# Nanobody edits against a sigma-70 region 4 domain-containing protein

The target is the RNA polymerase sigma-70 region 4 domain-containing protein from *Ligilactobacillus agilis*.

Target sequence: MSKFEENKRFLLGYRKIMDKIERLEEKLKVLTDRYELKAQAYSDEPKGGRPATLEDMVIQKEKLESRIAAYYSKSRAIRDKFEKAAEKMDNQTEARILDYYFFEGMTLEQIADELGYTVRHVSRLYHHGLSVIDL

Starting nanobody, numbered straight along the chain: QVQLQESGGGLVQPGGSLRLSCAASGSVDGISHTGWYRQPPGKQREWVATITVASLKLYADSVKGRFAISRDNAKNTVYLQMNDLKPEDTAVYYCNARVGYRQSWGQGTQVTVSS

In silico complex, binder last:
């Protein structure tokens, strides 16, 4: 695999992790809503110990929270590695294009409009930047 | 597009407290998470805390138990309560919000912890 392809795969990993976080956040919201409804229904009943199902939900919620936290940490590690490598690039415009593309989610057309370049010129800088960045 | 404005920085003695605010305006409905970063003098910017759309609160180890992040959705504002401040907490504190893959940053607020 070329340096271009390795670097692109690594930086696309940030997007994949953020997509996974989004799905896990949706699951956490659903689980949290179910827990709150069930806990309220339980508290409206006569005295007794907490049901085993509420305890299982707390355990599952905590496991999901830990997974989400781990993915956030992984996403920050990718961003930090990029920032260190980008500071060392000879062409800082290439570094900005890579930042916009992989971390700001801009298309090459949007980047061209932002920087006042043609899409073709931005595409060349994008490809060269990925070929030379030392991740 | 989201615009972020930090406030609440200042000079405080060790052991003191400050509350930072990050007010968001513009297209705020799409924010997936909001967080705080800081840049100490002569060091790289580092992550401090994040609050997610599901209200999960995440902290860097160096601030756990001392800092608390919270959100007021009615005001579109995220807070960082900083207690038991230490000289090593001295930094410019930046608010960050994420919409999709895009990030918005505030201009920063200076926090100085010195006797």
């Amino acid at each position: 695999m070329s340096k271009f392809e390795e670097n692109k795969r690594f930086l696309l990993g940030y997007r994949k992790i953020m997509d996974k976080i989004e799905r896990l956040e949706e699951k956490l919201k659903v689980l949290t809503d179910r827990y709150e409804l069930k806990a309220q229904a339980y508290s409206d009943e006569p005295k007794g110990g907490r049901p085993a199902t509420l305890e299982d939900m707390v355990i599952q919620k905590e496991k999901l929270e830990s997974r989400i936290a781990a993915y956030y940490s992984k996403s920050r590690a990718i961003r930090d590695k990029f920032e260190k490598a980008a500071e060392k690039m000879d062409n800082q415009t290439e570094a900005r294009i890579l930042d916009y593309y992989f971390f700001e989610g801009m298309t090459l057309e949007q980047i061209a409009d932002e920087l006042g370049y043609t899409v073709r010129h931005v595409s060349r800088l994008y490809h060269h930047g990925l070929s030379v960045i030392d991740l | 597009q989201v615009q972020l404005q930090e406030s609440g920085g200042g000079l405080v003695q060790p052991g003191g407290s400050l509350r930072l605010s990050c007010a968001a305006s513009g297209s705020v409905d799409g924010i997936s998470h909001t967080g705080w970063y800081r840049q100490p003098p002569g060091k790289q910017r580092e992550w401090v805390a994040t609050i997610t759309v599901a209200s999960l609160k995440l902290y860097a180890d160096s601030v756990k138990g001392r800092f608390a992040i919270s959100r007021d959705n009615a005001k579109n504002t995220v807070y960082l309560q900083m207690n038991d401040l230490k000289p090593e907490d001295t930094a410019v504190y930046y608010c960050n919000a994420r919409v999709g893959y895009r990030q918005s940053w505030g201009q920063g607020t200076q926090v100085t912890v010195s006797s």

Every structure and every binding outcome on this page is computed, not measured.

## 1. L56E and Y101K

This mutant combines L to E at position 56, in CDR2, with Y to K at position 101, in CDR3. Its affinity probably sinks far below that of the current lead, which is still the starting design.

In the lead, the binder's L56 rests against E65 and I68 of the target, and its Y101 touches the target's G105. With both edits in place, the model finds no placement it can trust, so there are no new contacts to read. One likely problem is charge: E56 would put a negative side chain where L56 had met the target's own acidic E65. The two edits are not separated, so the share of Y101K stays unknown. The starting design remains the lead.

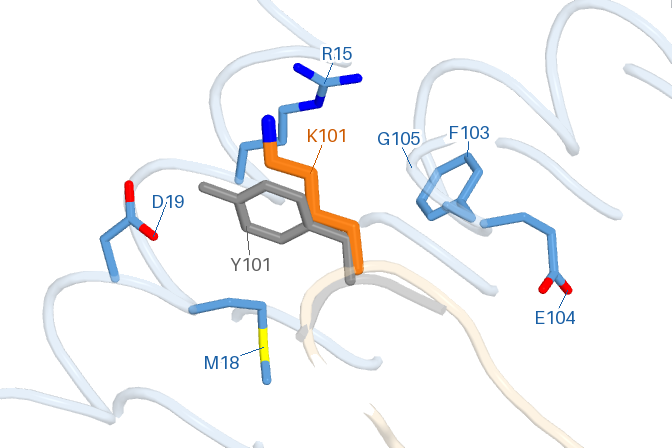
The Y101K edit laid onto the earlier design's pose, with the old side chain in gray, the new one in orange and target residues R15, M18, D19, F103, E104 and G105 in blue. Each close-up shows one of several predicted models, with close polar atoms joined by dashes; the text counts only contacts that most of the models share.

## 2. V53A and L56Y

Both edits sit in CDR2: V to A at position 53 and L to Y at position 56. V53A plus L56Y on the binder: predicted binding far down vs. the current lead.

Before the change, the binder's V53 lies against the target's E25, while L56 covers E65 and I68. Afterwards the model again gives no dependable pose. A53 is smaller than valine and offers less surface to E25, and Y56 is bulkier and more polar than leucine. Either could plausibly hurt, and the pair doesn't show which matters more. Neither edit is kept.

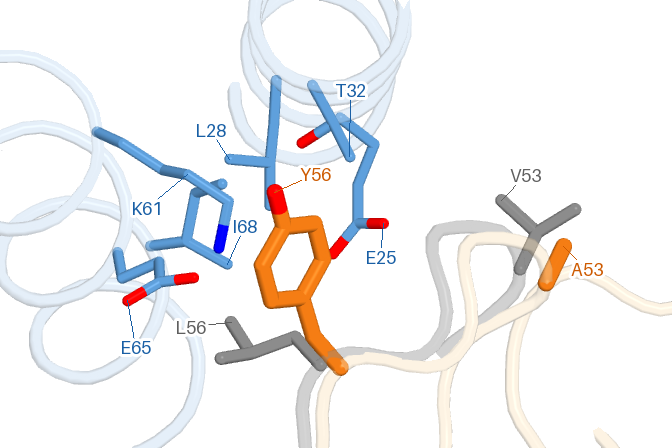
The L56Y and V53A edits laid onto the earlier design's pose, near target residues E25, L28, T32, K61, E65 and I68.

## 3. H33M and L58F

Here H becomes M at position 33, in CDR1, and L becomes F at position 58, in CDR2. The mutant's predicted binding to the target outperforms the current lead.

The binder's H33 had hydrogen-bonded to the target's Y72 and packed against it. M33 gives up that hydrogen bond but reaches M18 and I21 as well as Y72. F58 keeps the two neighbors L58 had, A69 and Y72. Around them, the binder's W47 and T50 both gain contact with Y72, T50 through a hydrogen bond, while T52 moves off it. In CDR3, R102 picks up G105 as Y101 lets it go.

A plausible reason is that two larger nonpolar side chains suit this largely nonpolar patch. The gain belongs to the pair, and both edits carry forward.

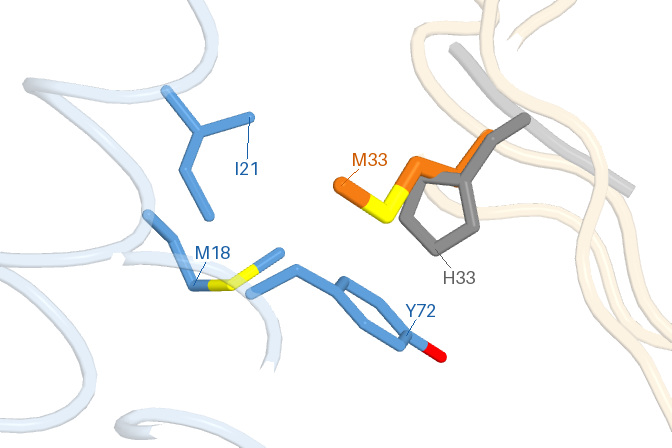
The H33M edit beside target residues M18, I21 and Y72.

## 4. Y101H

The edit is Y to H at position 101, in CDR3. The interaction between the target and this mutant is predicted to benefit.

In the current lead, the binder's Y101 packs on the target's D19 and hydrogen-bonds to it, and its backbone pairs with that of G105. H101 keeps both hydrogen bonds and shifts its packing to the target's R15. Elsewhere, the binder's R98 regains a hydrogen bond to Y14. Histidine is smaller than tyrosine yet still polar and aromatic, which may let it serve D19 while fitting beside R15. Y101H stands alone here, so the predicted gain is its own, and it joins the lead.

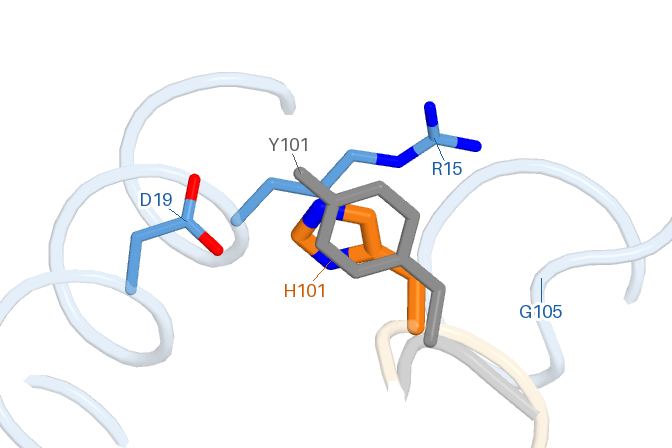
The Y101H edit beside target residues R15, D19 and G105.

## 5. F58L and R98E

This mutant takes F back to L at position 58, in CDR2, and changes R to E at position 98, in CDR3. It shows strongly reduced predicted binding to the target.

L58 still touches the target's A69 and Y72. The change at 98 is more visible: R98 had hydrogen-bonded to Y14 and packed on M18, whereas E98 hardly meets either. The binder's M33 also loses I21, and W47 and T50 lose their contacts with Y72, though T52 gains one. The shorter, oppositely charged side chain at 98 may contribute, but the drop can't be divided between the two edits. The lead keeps F58 and R98.

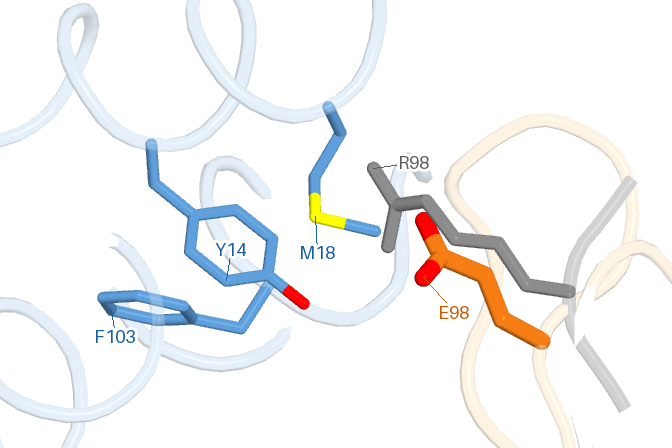
The R98E edit beside target residues Y14, M18 and F103.

## 6. A54L

The edit is A to L at position 54, in CDR2. If A54L is introduced, the predicted verdict for binding is no real change.

The binder's A54 packs on the target's L28, and its backbone hydrogen-bonds to E25. L54 spreads over E25, L28 and K29, but that backbone hydrogen bond disappears, as does the one between the binder's R98 and the target's Y14. The larger nonpolar side chain covers more surface, and the lost hydrogen bonds may offset that benefit. With no clear advantage, A54 stays in the lead.

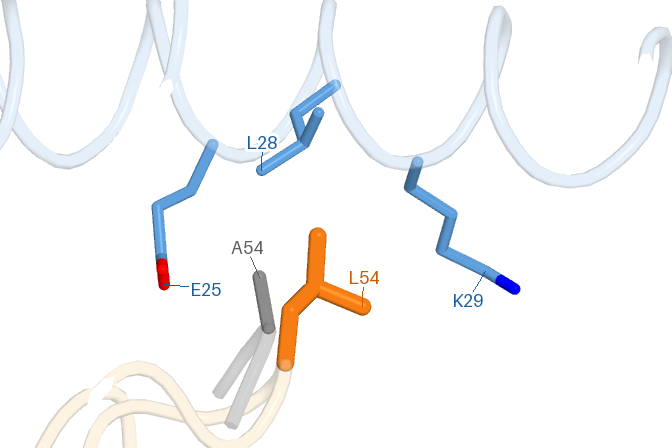
The A54L edit beside target residues E25, L28 and K29.

## 7. M33N and Q103R

M becomes N at position 33, in CDR1, and Q becomes R at position 103, in CDR3. The mutant's affinity probably sinks far below that of the current lead.

The binder settles in a different pose. M33 had nestled among the target's M18, I21 and Y72; N33 instead packs on E104 and hydrogen-bonds to it. Q103 had packed on E104, paired with it backbone to backbone, and used its side chain to hydrogen-bond to the backbone of F103. R103 holds no lasting contact with the target.

Asparagine is small and polar, so it probably makes a poor replacement for methionine in a nonpolar pocket. Still, the two edits arrive together and the whole pose moves, so neither can be blamed alone. The lead is unchanged.

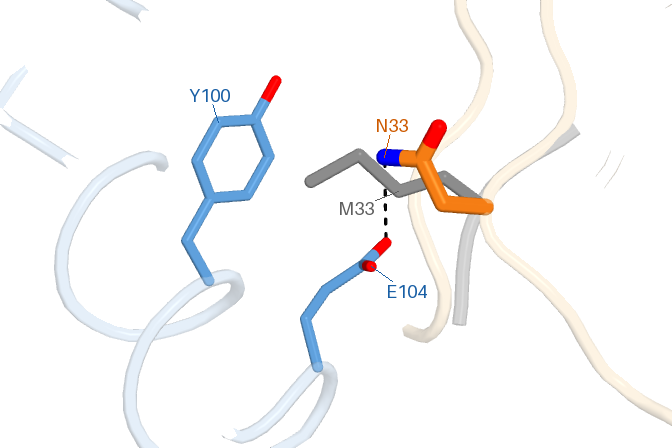
The M33N edit in its new pose, with the old binder laid onto it, near target residues Y100 and E104.

## 8. F58L

This is F to L at position 58, in CDR2, on its own. F58L on the binder: predicted binding far down vs. the current lead.

L58 touches the same target residues as F58 did, A69 and Y72. The only listed loss is elsewhere, where the binder's M33 no longer reaches I21. The contacts therefore explain little of so large a drop. Leucine is smaller and lacks an aromatic ring, so it may fill the space beside Y72 less well. With no second edit involved, the result shows that the predicted binding of this lead depends strongly on F58, which stays.

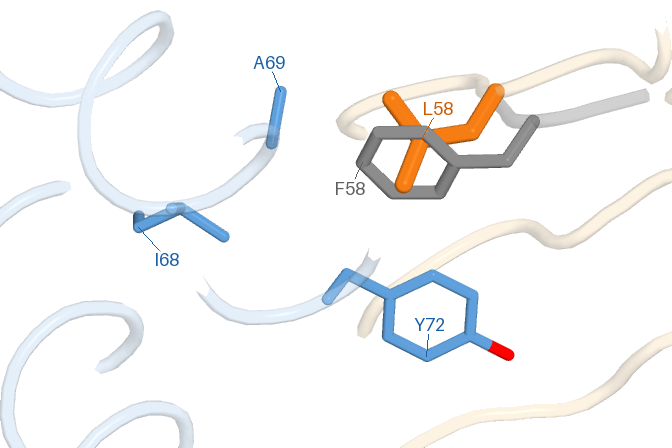
The F58L edit beside target residues I68, A69 and Y72.

## 9. T50N and F58D

Both edits are in CDR2: T to N at position 50 and F to D at position 58. The mutant's predicted binding to the target badly underperforms the current lead.

The binder's T50 had packed on the target's Y72 and hydrogen-bonded to it, next to F58 on A69 and Y72. For the mutant, no reliable pose emerges. D58 would swap an aromatic side chain for a small charged one against a nonpolar surface, a likely source of trouble. What T50N adds to the loss can't be told from this pair. Both original residues remain.

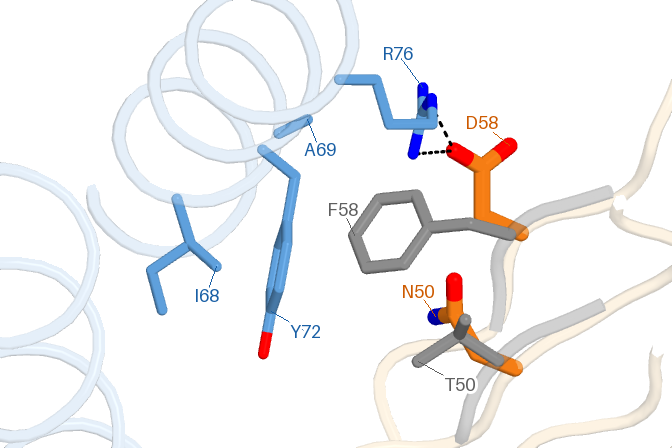
The F58D and T50N edits near target residues I68, A69, Y72 and R76.

## 10. F58G

The edit is F to G at position 58, in CDR2. The interaction between the target and this mutant is predicted to suffer severely.

Glycine has no side chain to set against the target's A69 and Y72, where F58 packs in the current lead. The model no longer commits to a binding pose, so the replacement contacts are unknown. The simplest inference is that losing the ring leaves this part of the interface unfilled. This is a single edit, so the predicted loss is its own, and F58 is retained.

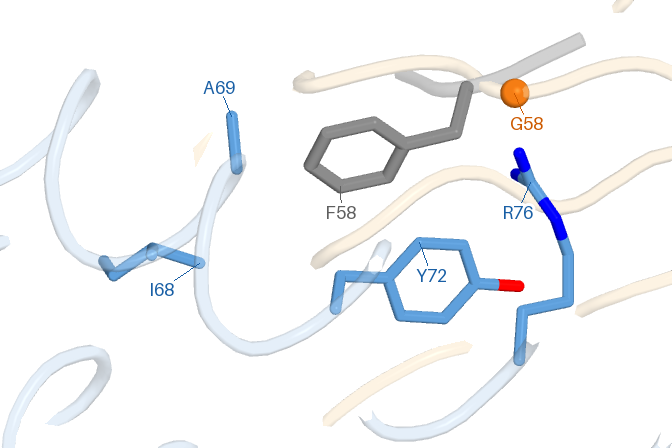
The F58G edit near target residues I68, A69, Y72 and R76.

## 11. F58L and Q103R

F becomes L at position 58, in CDR2, and Q becomes R at position 103, in CDR3. This mutant shows strongly reduced predicted binding to the target.

L58 again keeps A69 and Y72, and the binder's M33 again loses I21. At 103, the backbone pairing with the target's E104 survives, but the packing there and the side-chain hydrogen bond to the backbone of F103 are gone. R103 also sits near the target's R79, a like charge. H101 loses its backbone pairing with G105. F58L alone already brings a large predicted drop, so it probably accounts for much of this one; the effect of Q103R is hidden here. Neither edit enters the lead.

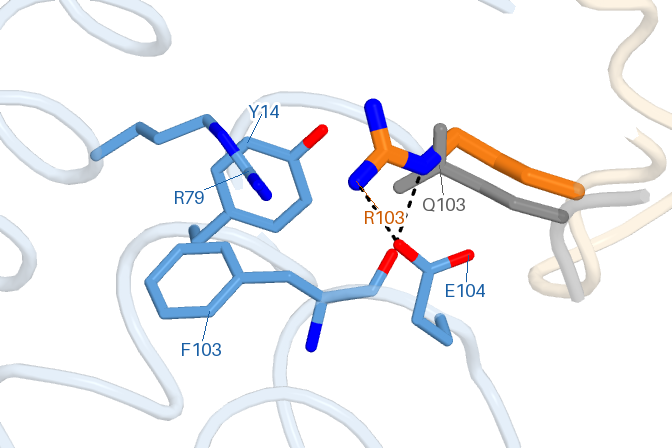
The Q103R edit beside target residues Y14, R79, F103 and E104.

## 12. L56F

The edit is L to F at position 56, in CDR2. If L56F is introduced, the predicted verdict for binding is marked impairment.

F56 rests on the same target residues as L56, E65 and I68. The differences appear in CDR3: the binder's H101 loses its backbone hydrogen bond to G105, and R102 no longer packs on M106. A bulkier ring at 56 may fit less comfortably and disturb the rest of the interface, though the contacts don't prove that link. L56 stays in the lead.

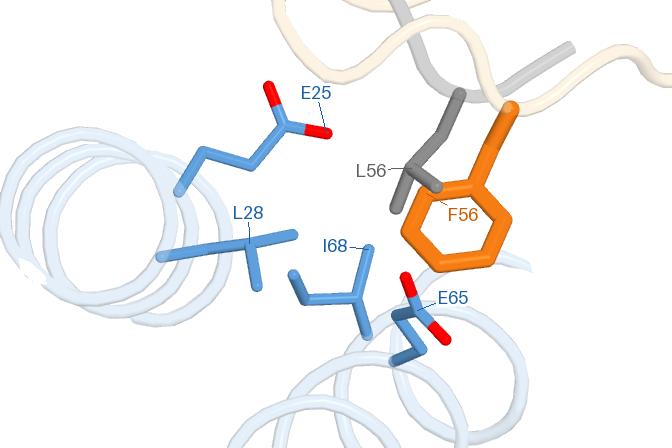
The L56F edit beside target residues E25, L28, E65 and I68.

## 13. Q103R

This is Q to R at position 103, in CDR3, by itself. The mutant's affinity probably rises above that of the current lead.

R103 still packs on the target's E104 and pairs with it backbone to backbone. It gives up the side-chain hydrogen bond Q103 made to the backbone of F103, and it lies near the like-charged R79. The binder's R98 also loses its hydrogen bond to Y14. On paper these are mostly losses, so the contacts don't explain the predicted gain. Attraction between R103 and the acidic E104 is one possibility. The edit is carried forward.

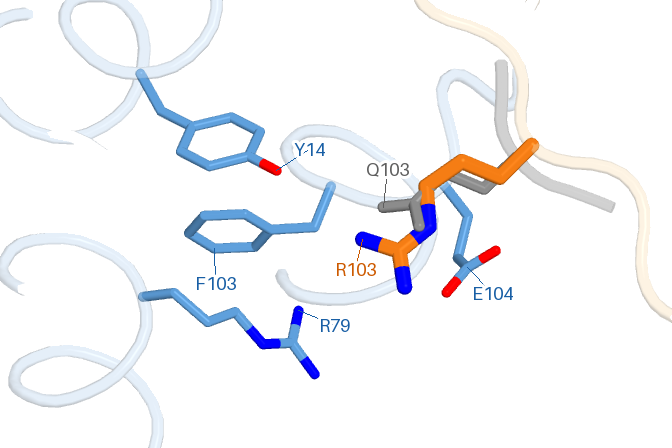
The Q103R edit, tried alone, beside target residues Y14, R79, F103 and E104.

## 14. V53K and A54L

Two neighbors in CDR2 change: V to K at position 53 and A to L at position 54. V53K plus A54L on the binder: predicted binding up vs. the current lead.

K53 keeps the backbone hydrogen bond that V53 made to the target's E25; no new side-chain contact is listed for it. L54 also keeps its backbone hydrogen bond to E25, and extends its packing from L28 to E25 and K29. The added nonpolar surface at 54 probably helps, and a positive charge at 53 is at least compatible with the nearby acidic E25. A54L alone was level in an earlier lead, but that lead had Q103, so the gain can't be assigned to V53K by subtraction. Both edits carry forward.

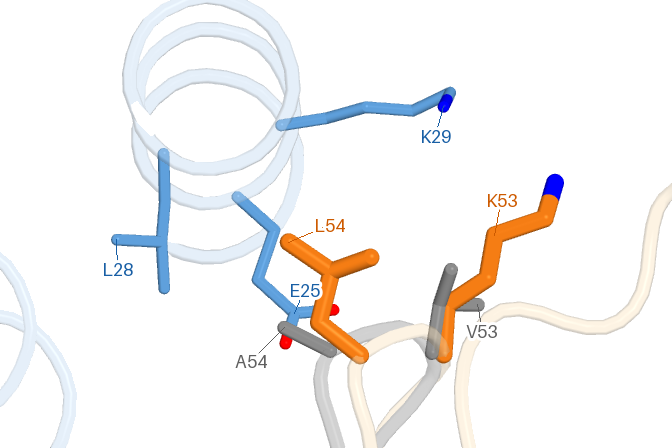
The A54L and V53K edits beside target residues E25, L28 and K29.

## 15. M33I and T50W

M becomes I at position 33, in CDR1, and T becomes W at position 50, in CDR2. The mutant's predicted binding to the target falls far short of the current lead.

The binder's M33 packs on the target's M18, I21 and Y72, while T50 packs on Y72 and hydrogen-bonds to it. The mutant has no pose clear enough to show what replaces these contacts. Tryptophan is much larger than threonine and may crowd the space near Y72. I33 remains nonpolar, but whether its different shape is tolerated can't be judged with W50 present. M33 and T50 stay.

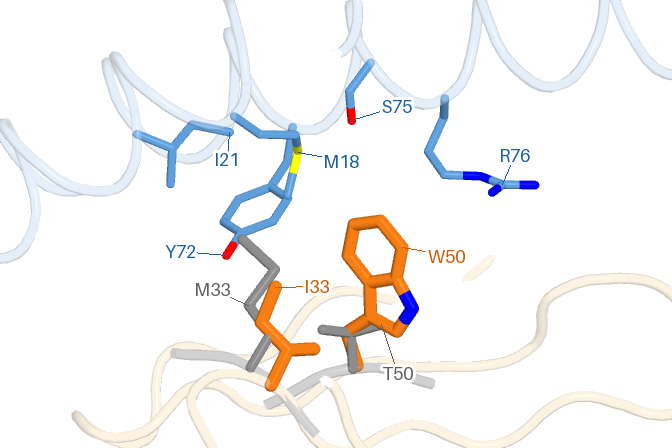
The M33I and T50W edits near target residues M18, I21, Y72, S75 and R76.

## 16. L54I

The edit is L to I at position 54, in CDR2. The interaction between the target and this mutant is predicted to suffer, though less drastically than in the large drops above.

I54 still packs on the target's E25, L28 and K29. What disappears is the backbone hydrogen bonding to E25, both from position 54 and from the neighboring K53. Isoleucine is as nonpolar as leucine, so the difference probably lies in its shape and its effect on the local backbone. L54 remains in the lead.

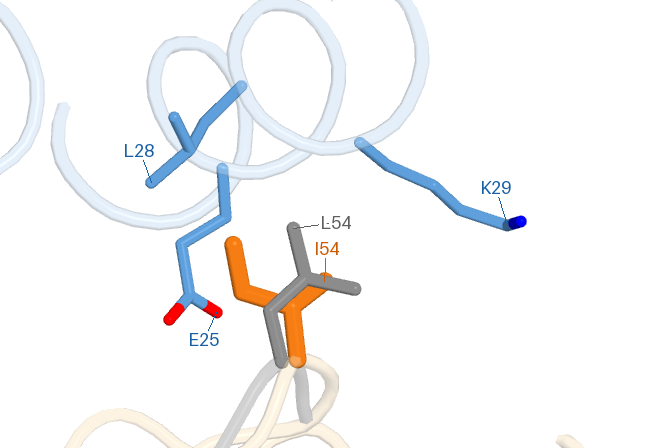
The L54I edit beside target residues E25, L28 and K29.

## 17. R103N

The edit is R to N at position 103, in CDR3. This mutant shows essentially unchanged predicted binding to the target.

In the current lead, the binder's R103 packs on the target's E104, forms a salt bridge with it and pairs with it backbone to backbone. N103 loses the salt bridge and the backbone pairing, but its side chain hydrogen-bonds to E104 and to the backbone of F103, and it still packs on E104. Polar contacts may roughly make up for the lost charge pairing. The lead keeps R103.

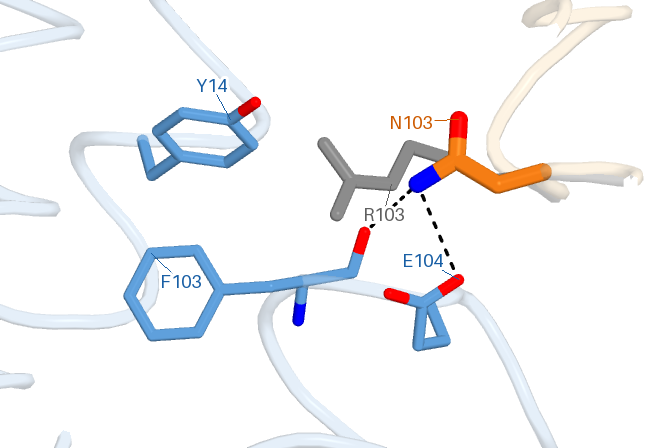
The R103N edit beside target residues Y14, F103 and E104.

## Final design

The overall best is the lead from mutant 14, carrying H33M, V53K, A54L, L58F, Y101H and Q103R. Its predicted binding is far better than that of the starting design.

Final nanobody: QVQLQESGGGLVQPGGSLRLSCAASGSVDGISMTGWYRQPPGKQREWVATITKLSLKFYADSVKGRFAISRDNAKNTVYLQMNDLKPEDTAVYYCNARVGHRRSWGQGTQVTVSS

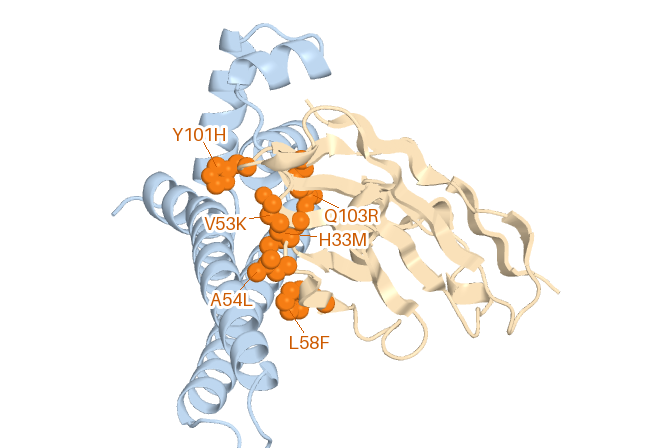
The whole final complex, with the target in pale blue, the binder in pale orange and the side chains that differ from the start as orange spheres.

## What this target wants from a binder

The predictions favor a nonpolar center around the target's Y72. Binder position 58 is the clearest case: it wants phenylalanine, since leucine and glycine each bring a large predicted loss on their own. Aspartate also fails there, though alongside T50N. Position 33 appears to favor methionine, which reaches M18, I21 and Y72, but every edit there came with a partner. T50 is worth keeping for its contact with Y72; both replacements failed in pairs.

Position 56 wants leucine against E65 and I68. Phenylalanine fails there alone, and glutamate and tyrosine fail in combination. At position 54, leucine suits E25, L28 and K29 better than isoleucine does, while its advantage over alanine shows only together with V53K. Lysine at 53 is compatible with this acidic edge, but its own effect is untested.

In CDR3, histidine at 101 is favored over tyrosine beside R15 and D19. Position 103 wants a polar side chain facing E104: arginine improves on glutamine, and asparagine performs about as well as arginine. R98 is best left alone, with some doubt, because its swap to glutamate was tried only with F58L.

Above all, avoid shrinking position 58, enlarging position 56, or placing acidic side chains at either. Matching contacts are no guarantee: F58L and L56F touch the same target residues as the side chains they replace, yet both are predicted to bind far worse.